# Nanobody swaps against a phage tail assembly protein

The target is a phage tail assembly protein from Acidaminococcus.

Target sequence: MAKKELDTVQNSAAEVEENVVVLHKPLADGTDKLVLDFERINGRTLISCEKQARKLDPAITVLALSQVYQALVAGAATNLKYDEVLNLSGKDFTALCLKAQGFLLQ

Starting nanobody, numbered sequentially along the chain: EVQLVESGGGLVQAGGSLRLSCAASGSISDSYYMRWYRQAPGKQRELVASINFKGYTNYVDSVKGRFTISRDNAENTLYLQMNSLKPEDTAVYYCWDRGPFGNYEDYWGQGTQVTVSS

Predicted starting complex, target first:
Amino acid sequence: MAKKELDTVQNSAAEVEENVVVLHKPLADGTDKLVLDFERINGRTLISCEKQARKLDPAITVLALSQVYQALVAGAATNLKYDEVLNLSGKDFTALCLKAQGFLLQ
Amino acid sequence: EVQLVESGGGLVQAGGSLRLSCAASGSISDSYYMRWYRQAPGKQRELVASINFKGYTNYVDSVKGRFTISRDNAENTLYLQMNSLKPEDTAVYYCWDRGPFGNYEDYWGQGTQVTVSS
């Protein structure tokens, strides 16, 4: 493999792995990876997610550690509705929420 | 609000090819996912293929290796190249798009008929 082609493959794999959840249970369309697009998340989105999270769980104390908030932010980053995020397998749901937590606490 | 208009359907013999187009009235560069669905008579609408903003594609098993989804942001158009068509592919094909972040309204086209004769 040419050096340029090898570098391209390595860069693509690393980029995919950084903000990617590999699903243990693929979606109905065969999607087995969710790419989280945190670059499109702005303050309006975060505030909208906060309003919804507090309606769902009025007892939230630390927003960035709320799994409800994390799921909503992850949903925004993957274009998934809240119910669609909740329907993921437990392992996939937890992995997705952890990615959102990392974004929120950085 | 996004309007989606499918075209390119028709009658084709088994083994043939068709290319479906879905023209969008708004910019598709803001879409995270675009998808093709199909619905055969008497059956539920099923997902066929999806493409995300990074260009990652997914297909149901029955069409893998035969269908290719693509999008052209400059033309505001989603495509489905359908090769090696089978009678089982006969259906109305629908384009689907969801709005930008924070707006989860689903937008559907009117559909285009694909009929594959044996």

Every structure and effect reported here rests on computational prediction, not measurement.

## CDR1 and the target's D29 and V35

Round 1 scores R35K, in the binder's CDR1. Verdict: a predicted gain. R35 has no stable partner, whereas K35 forms a salt bridge with D29 in a target loop. Elsewhere on the binder, F101 picks up target S48 and C49, and N58 stops packing against target T31. Lysine's compact charged tip may fit better beside the carboxylate, though the other shifts could contribute. This design becomes the parent, the best so far and the base for further swaps.

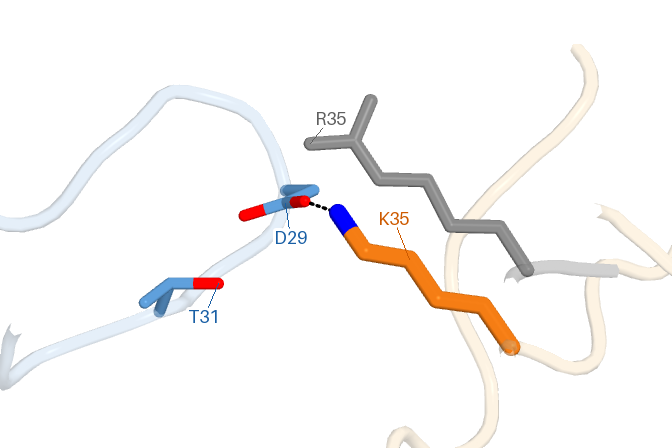
R35K beside target D29 and T31, with the old side chain gray, the new one orange and target residues blue. Throughout, dashed lines are the polar contacts of just the one model drawn; some don't hold up in repeat predictions, and the text doesn't count them.

In round 2, the Y32H change in CDR1 is predicted to be about neutral for binding. Y32 hydrogen-bonds to the backbone of target V35 and rests against target T78 and N79. Histidine keeps all that, adding a bond to the target A77 backbone and packing with target V35. Either polar ring seems able to do the job, and the parent keeps Y32.

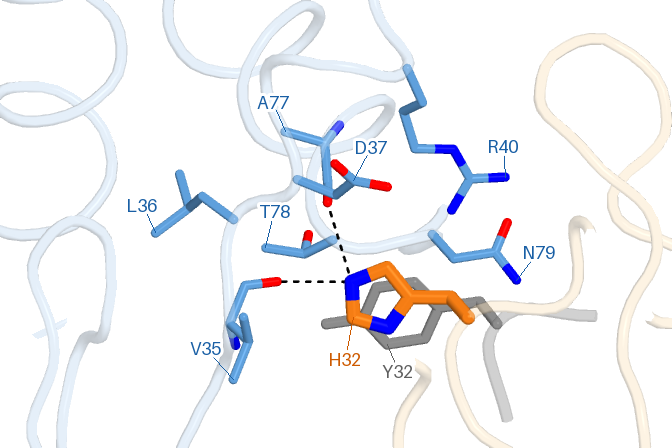
Y32H among target V35, A77, T78 and N79.

## CDR2 and CDR3

Model output for round 3, F53L with R98G: severely impaired binding. In the parent, F53 of CDR2 lies against target V35 and D37. R98 of CDR3 bonds to the target N79 backbone and pairs with target E84, despite the like charge of target K81 nearby. The variant cannot be placed reliably. Glycine cannot make that salt bridge and leucine lacks the flat ring, so either swap could be responsible.

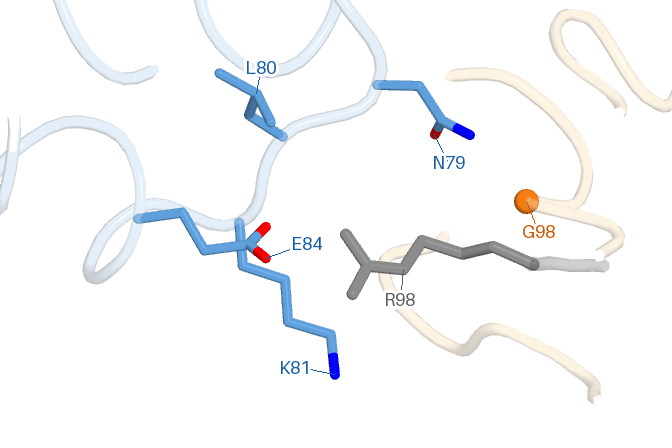
R98G near target N79, K81 and E84.

Round 4 scores N58S with G99R. Verdict: a predicted loss. N58 of CDR2 only grazes target G30, T31 and D32, and the shorter serine makes no lasting contact. Position 99 of CDR3 just brushes target N79 as either residue. Such small differences do not explain the drop.

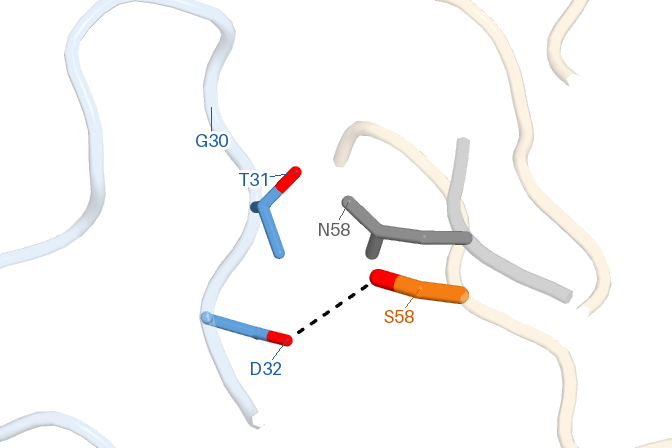
N58S beside target G30, T31 and D32.

In round 5, combining Y56R and R98H is predicted to hurt binding badly. Y56 of CDR2 normally leans on strand residues K33 and V35 of the target, while R98 reaches target E84. No trustworthy pose emerges. Histidine is shorter than arginine and mostly uncharged, so a lost salt bridge is plausible, but so is a cost from removing the Y56 ring.

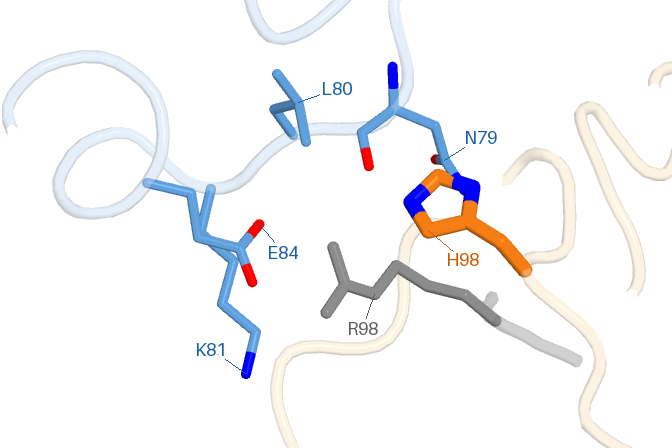
R98H near target N79, K81 and E84, with the variant laid onto the parent's pose.

## Aromatic residues along the target's strand and loops

Model output for round 6, Y33L with K35R: impaired binding. Y33 of CDR1 hydrogen-bonds to the backbone of target K33, while leucine finds no steady partner. Binder F101 also moves from target T45, S48 and C49 to target R40 and I41. Arginine keeps the bridge to target D29 here, so that bridge is not unique to lysine.

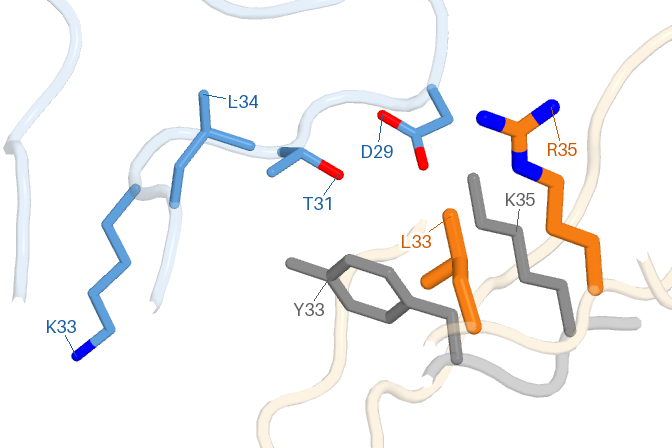
K35R and Y33L with target D29, T31, K33 and L34.

Round 7 scores Y32R with Y104N. Verdict: a large predicted loss. Both parent tyrosines combine packing with a hydrogen bond to the target's main chain. Y32 bonds to target V35, while Y104 of CDR3 bonds to target G75 and covers target N79, L80 and K81. The variant's placement is too uncertain to read, but losing two rings probably removes much of the fitted surface.

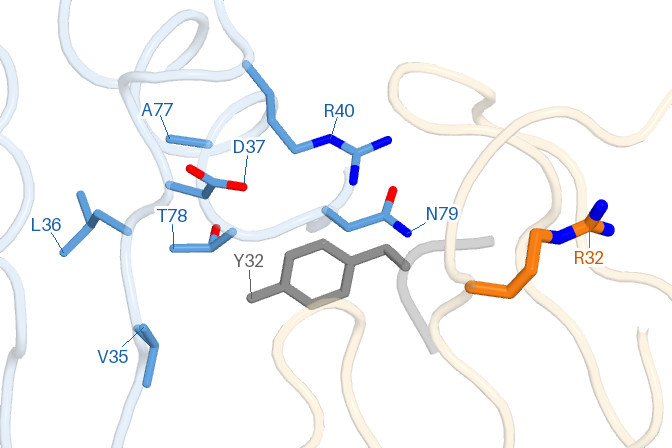
Y32R among target V35, R40, T78 and N79.

In round 8, the F53Y and P100T pair is modelled as roughly neutral for binding. Y53 gains a hydrogen bond to target D37 and trades packing with target V35 for target R40. In CDR3, T100 loses proline's faint touch on target N79. Binder K54 also pairs with target E39, and R98 packs against target K81. The extra contacts bring no clear benefit, so the parent stays.

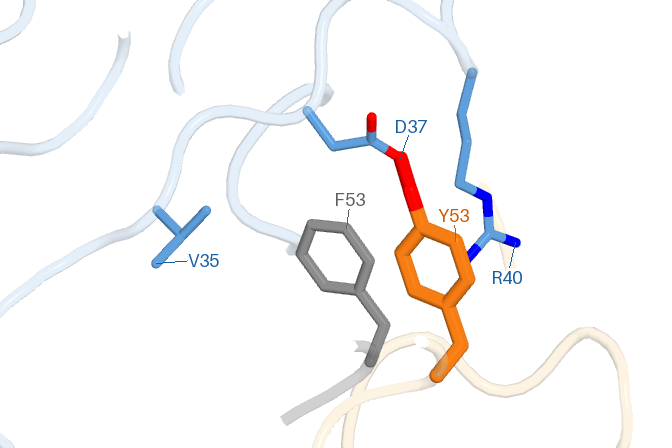
F53Y beside target V35, D37 and R40.

Model output for round 9, Y33P alone: greatly impaired binding. Proline cannot replace tyrosine's bond to the target K33 backbone, and no dependable complex is predicted. It also restricts the main chain and lacks an amide hydrogen, so it may distort CDR1.

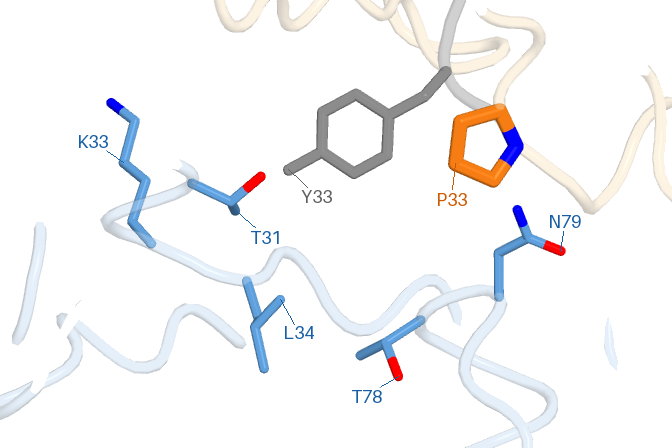
Y33P near target K33, L34 and T78.

Round 10 scores Y33W with N52D. Verdict: a predicted gain. W33 gives up the bond to target K33, but settles against target T31 and L34 and bonds to the target T78 backbone. Position 52 of CDR2 only skims target V35 before and after. Binder Y56 gains a bond to target D32, and R98 gains packing with target K81. The broad indole spanning two target segments is a tempting explanation, but this round does not separate the swaps. Both enter the parent.

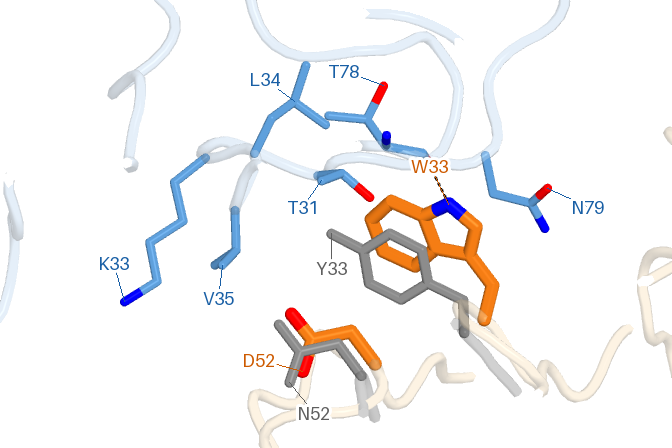
Y33W and N52D with target T31, L34, V35 and T78.

In round 11, Y32N plus Y104L is expected to hurt binding sharply. N32 bonds to the target A77 backbone and still meets target N79, but loses target V35 and T78. L104 touches target N79 and K81, as the tyrosine does in this parent. Binder W33 shifts from target T31 to target L80, and Y56 loses its bond to target D32. The contacts point toward position 32, though leucine may also fit less well.

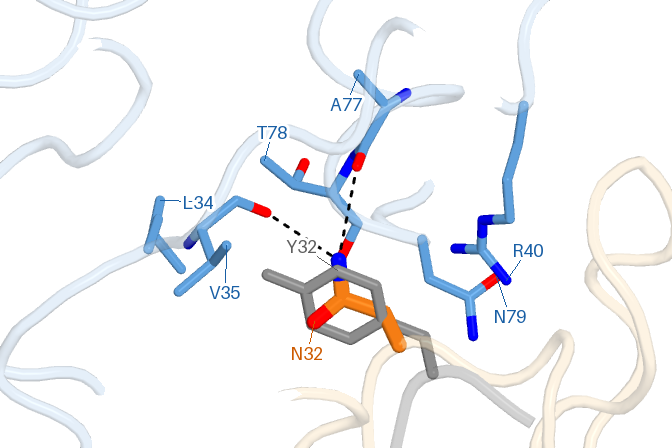
Y32N among target V35, A77, T78 and N79.

Model output for round 12, F53Y with Y56P: strongly impaired binding. The parent's F53 covers target V35 and D37, while Y56 bonds to target D32 and lies against target K33. The variant has no reliable pose. Since F53Y is tolerated in round 8, on an earlier parent, proline is the likelier culprit, removing a ring and hydroxyl and perhaps bending CDR2.

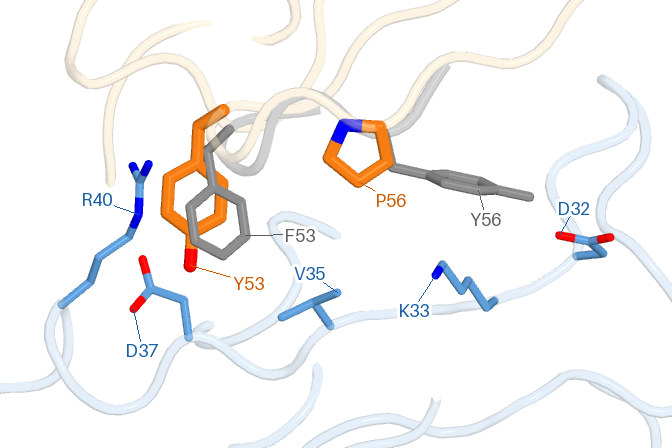
F53Y and Y56P near target D32, K33, V35 and D37, with the variant laid onto the parent's pose.

## Around the target's T31 and N79 loops

Round 13 scores W33I with K35R. Verdict: a large predicted loss. Isoleucine holds none of tryptophan's contacts, while R35 keeps the bridge to target D29 and adds a bond to target T31. Among other shifts, binder Y56 loses target D32 and the S29 backbone gains a bond to target R40. As in round 6, an aliphatic residue at 33 seems to fall short, though both rounds also restore arginine.

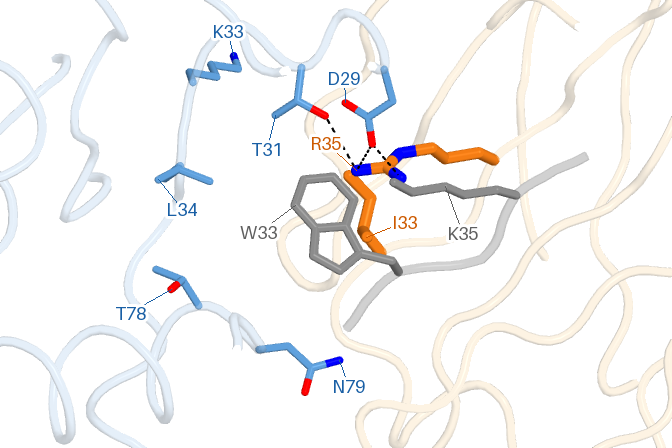
W33I and K35R with target D29, T31, L34 and T78.

In round 14, the N58I and G99D pair is predicted to help binding. Position 58 moves its packing from target G30 to target T31, whose methyl group may suit isoleucine. D99 keeps glycine's main-chain bond to target N79. Binder W33 exchanges target T31 and T78 for target N79 and L80, Y32 gains target R40, and R98 stops packing against target K81. Neither swap can be credited alone, and both are carried forward.

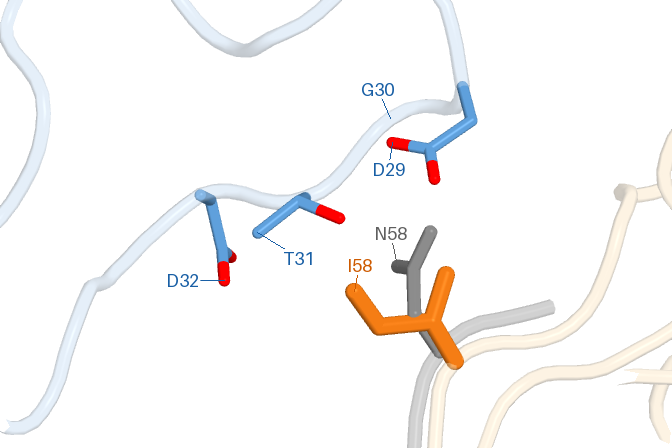
N58I beside target G30, T31 and D32.

Model output for round 15, W33T: impaired binding. Tryptophan lies across target L34, N79 and L80, whereas threonine has no persistent contact, and binder Y104 also loses target A76. This single swap supports the idea that position 33 needs a large ring to reach the target.

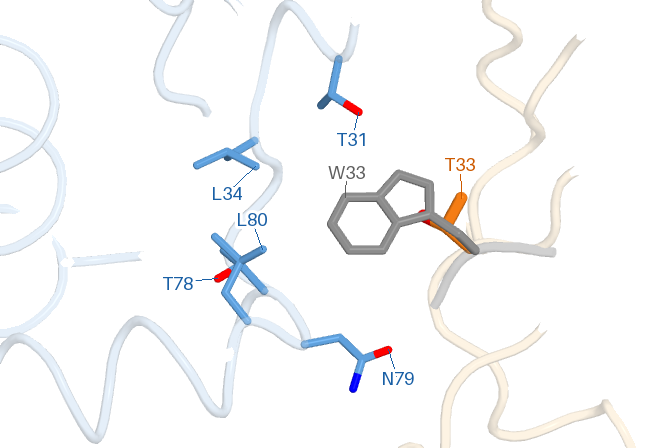
W33T near target L34, N79 and L80.

Round 16 scores Y32S with I58H. Verdict: a large predicted loss. S32 bonds to target R40 but gives up tyrosine's packing and its bond to target V35. H58 replaces packing against target T31 with a bond to target D32. Binder W33, Y56 and D99 lose their links to target L80, D32 and N79, respectively. The new polar contacts apparently cannot make up for the lost fit.

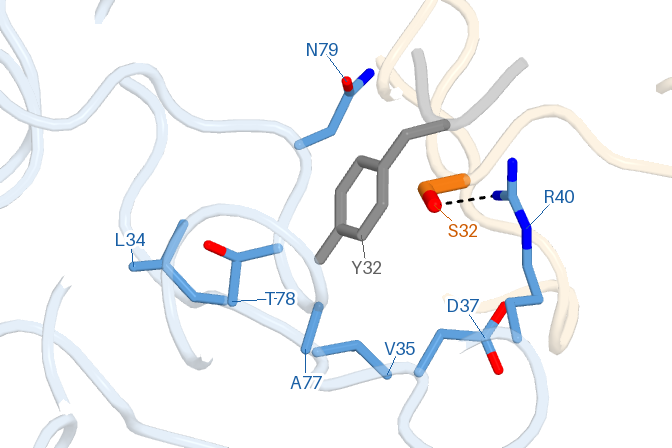
Y32S among target V35, R40, T78 and N79.

## The whole interface

The best design is the one from round 14, carrying Y33W, R35K, N52D, N58I and G99D. It is predicted to bind far better than the start, with a confidently modelled interface.

Final sequence: EVQLVESGGGLVQAGGSLRLSCAASGSISDSYWMKWYRQAPGKQRELVASIDFKGYTIYVDSVKGRFTISRDNAENTLYLQMNSLKPEDTAVYYCWDRDPFGNYEDYWGQGTQVTVSS

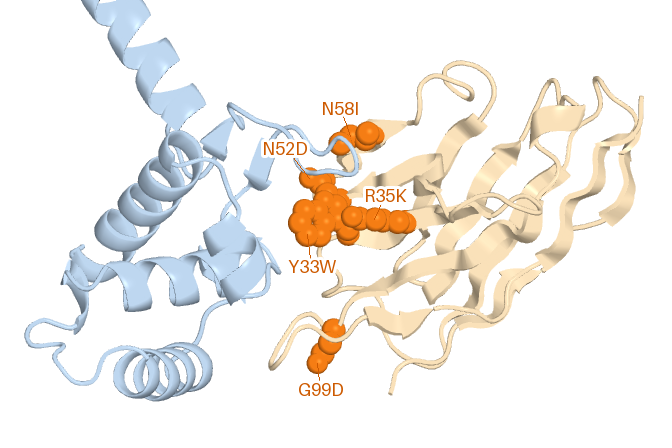
The final complex, with the target pale blue, the binder pale orange and side chains that differ from the start as orange spheres.

The predictions favor aromatic residues set against the target's K33 to V35 strand and its T78 to K81 stretch. On the binder, that means tyrosine or histidine at 32, tryptophan at 33, and phenylalanine or probably tyrosine at 53. Lysine is preferred at 35, facing target D29. Evidence from paired swaps also supports keeping Y56 and Y104 for packing, R98 opposite target E84, and I58 against target T31. D52 and D99 accompany gains, but their own contributions are unknown.

The predictions disfavor small or aliphatic residues at 33, proline at 33 or 56, and combinations that remove the ring at 32 or the arginine at 98. An added hydrogen bond is seldom enough to offset lost aromatic packing here.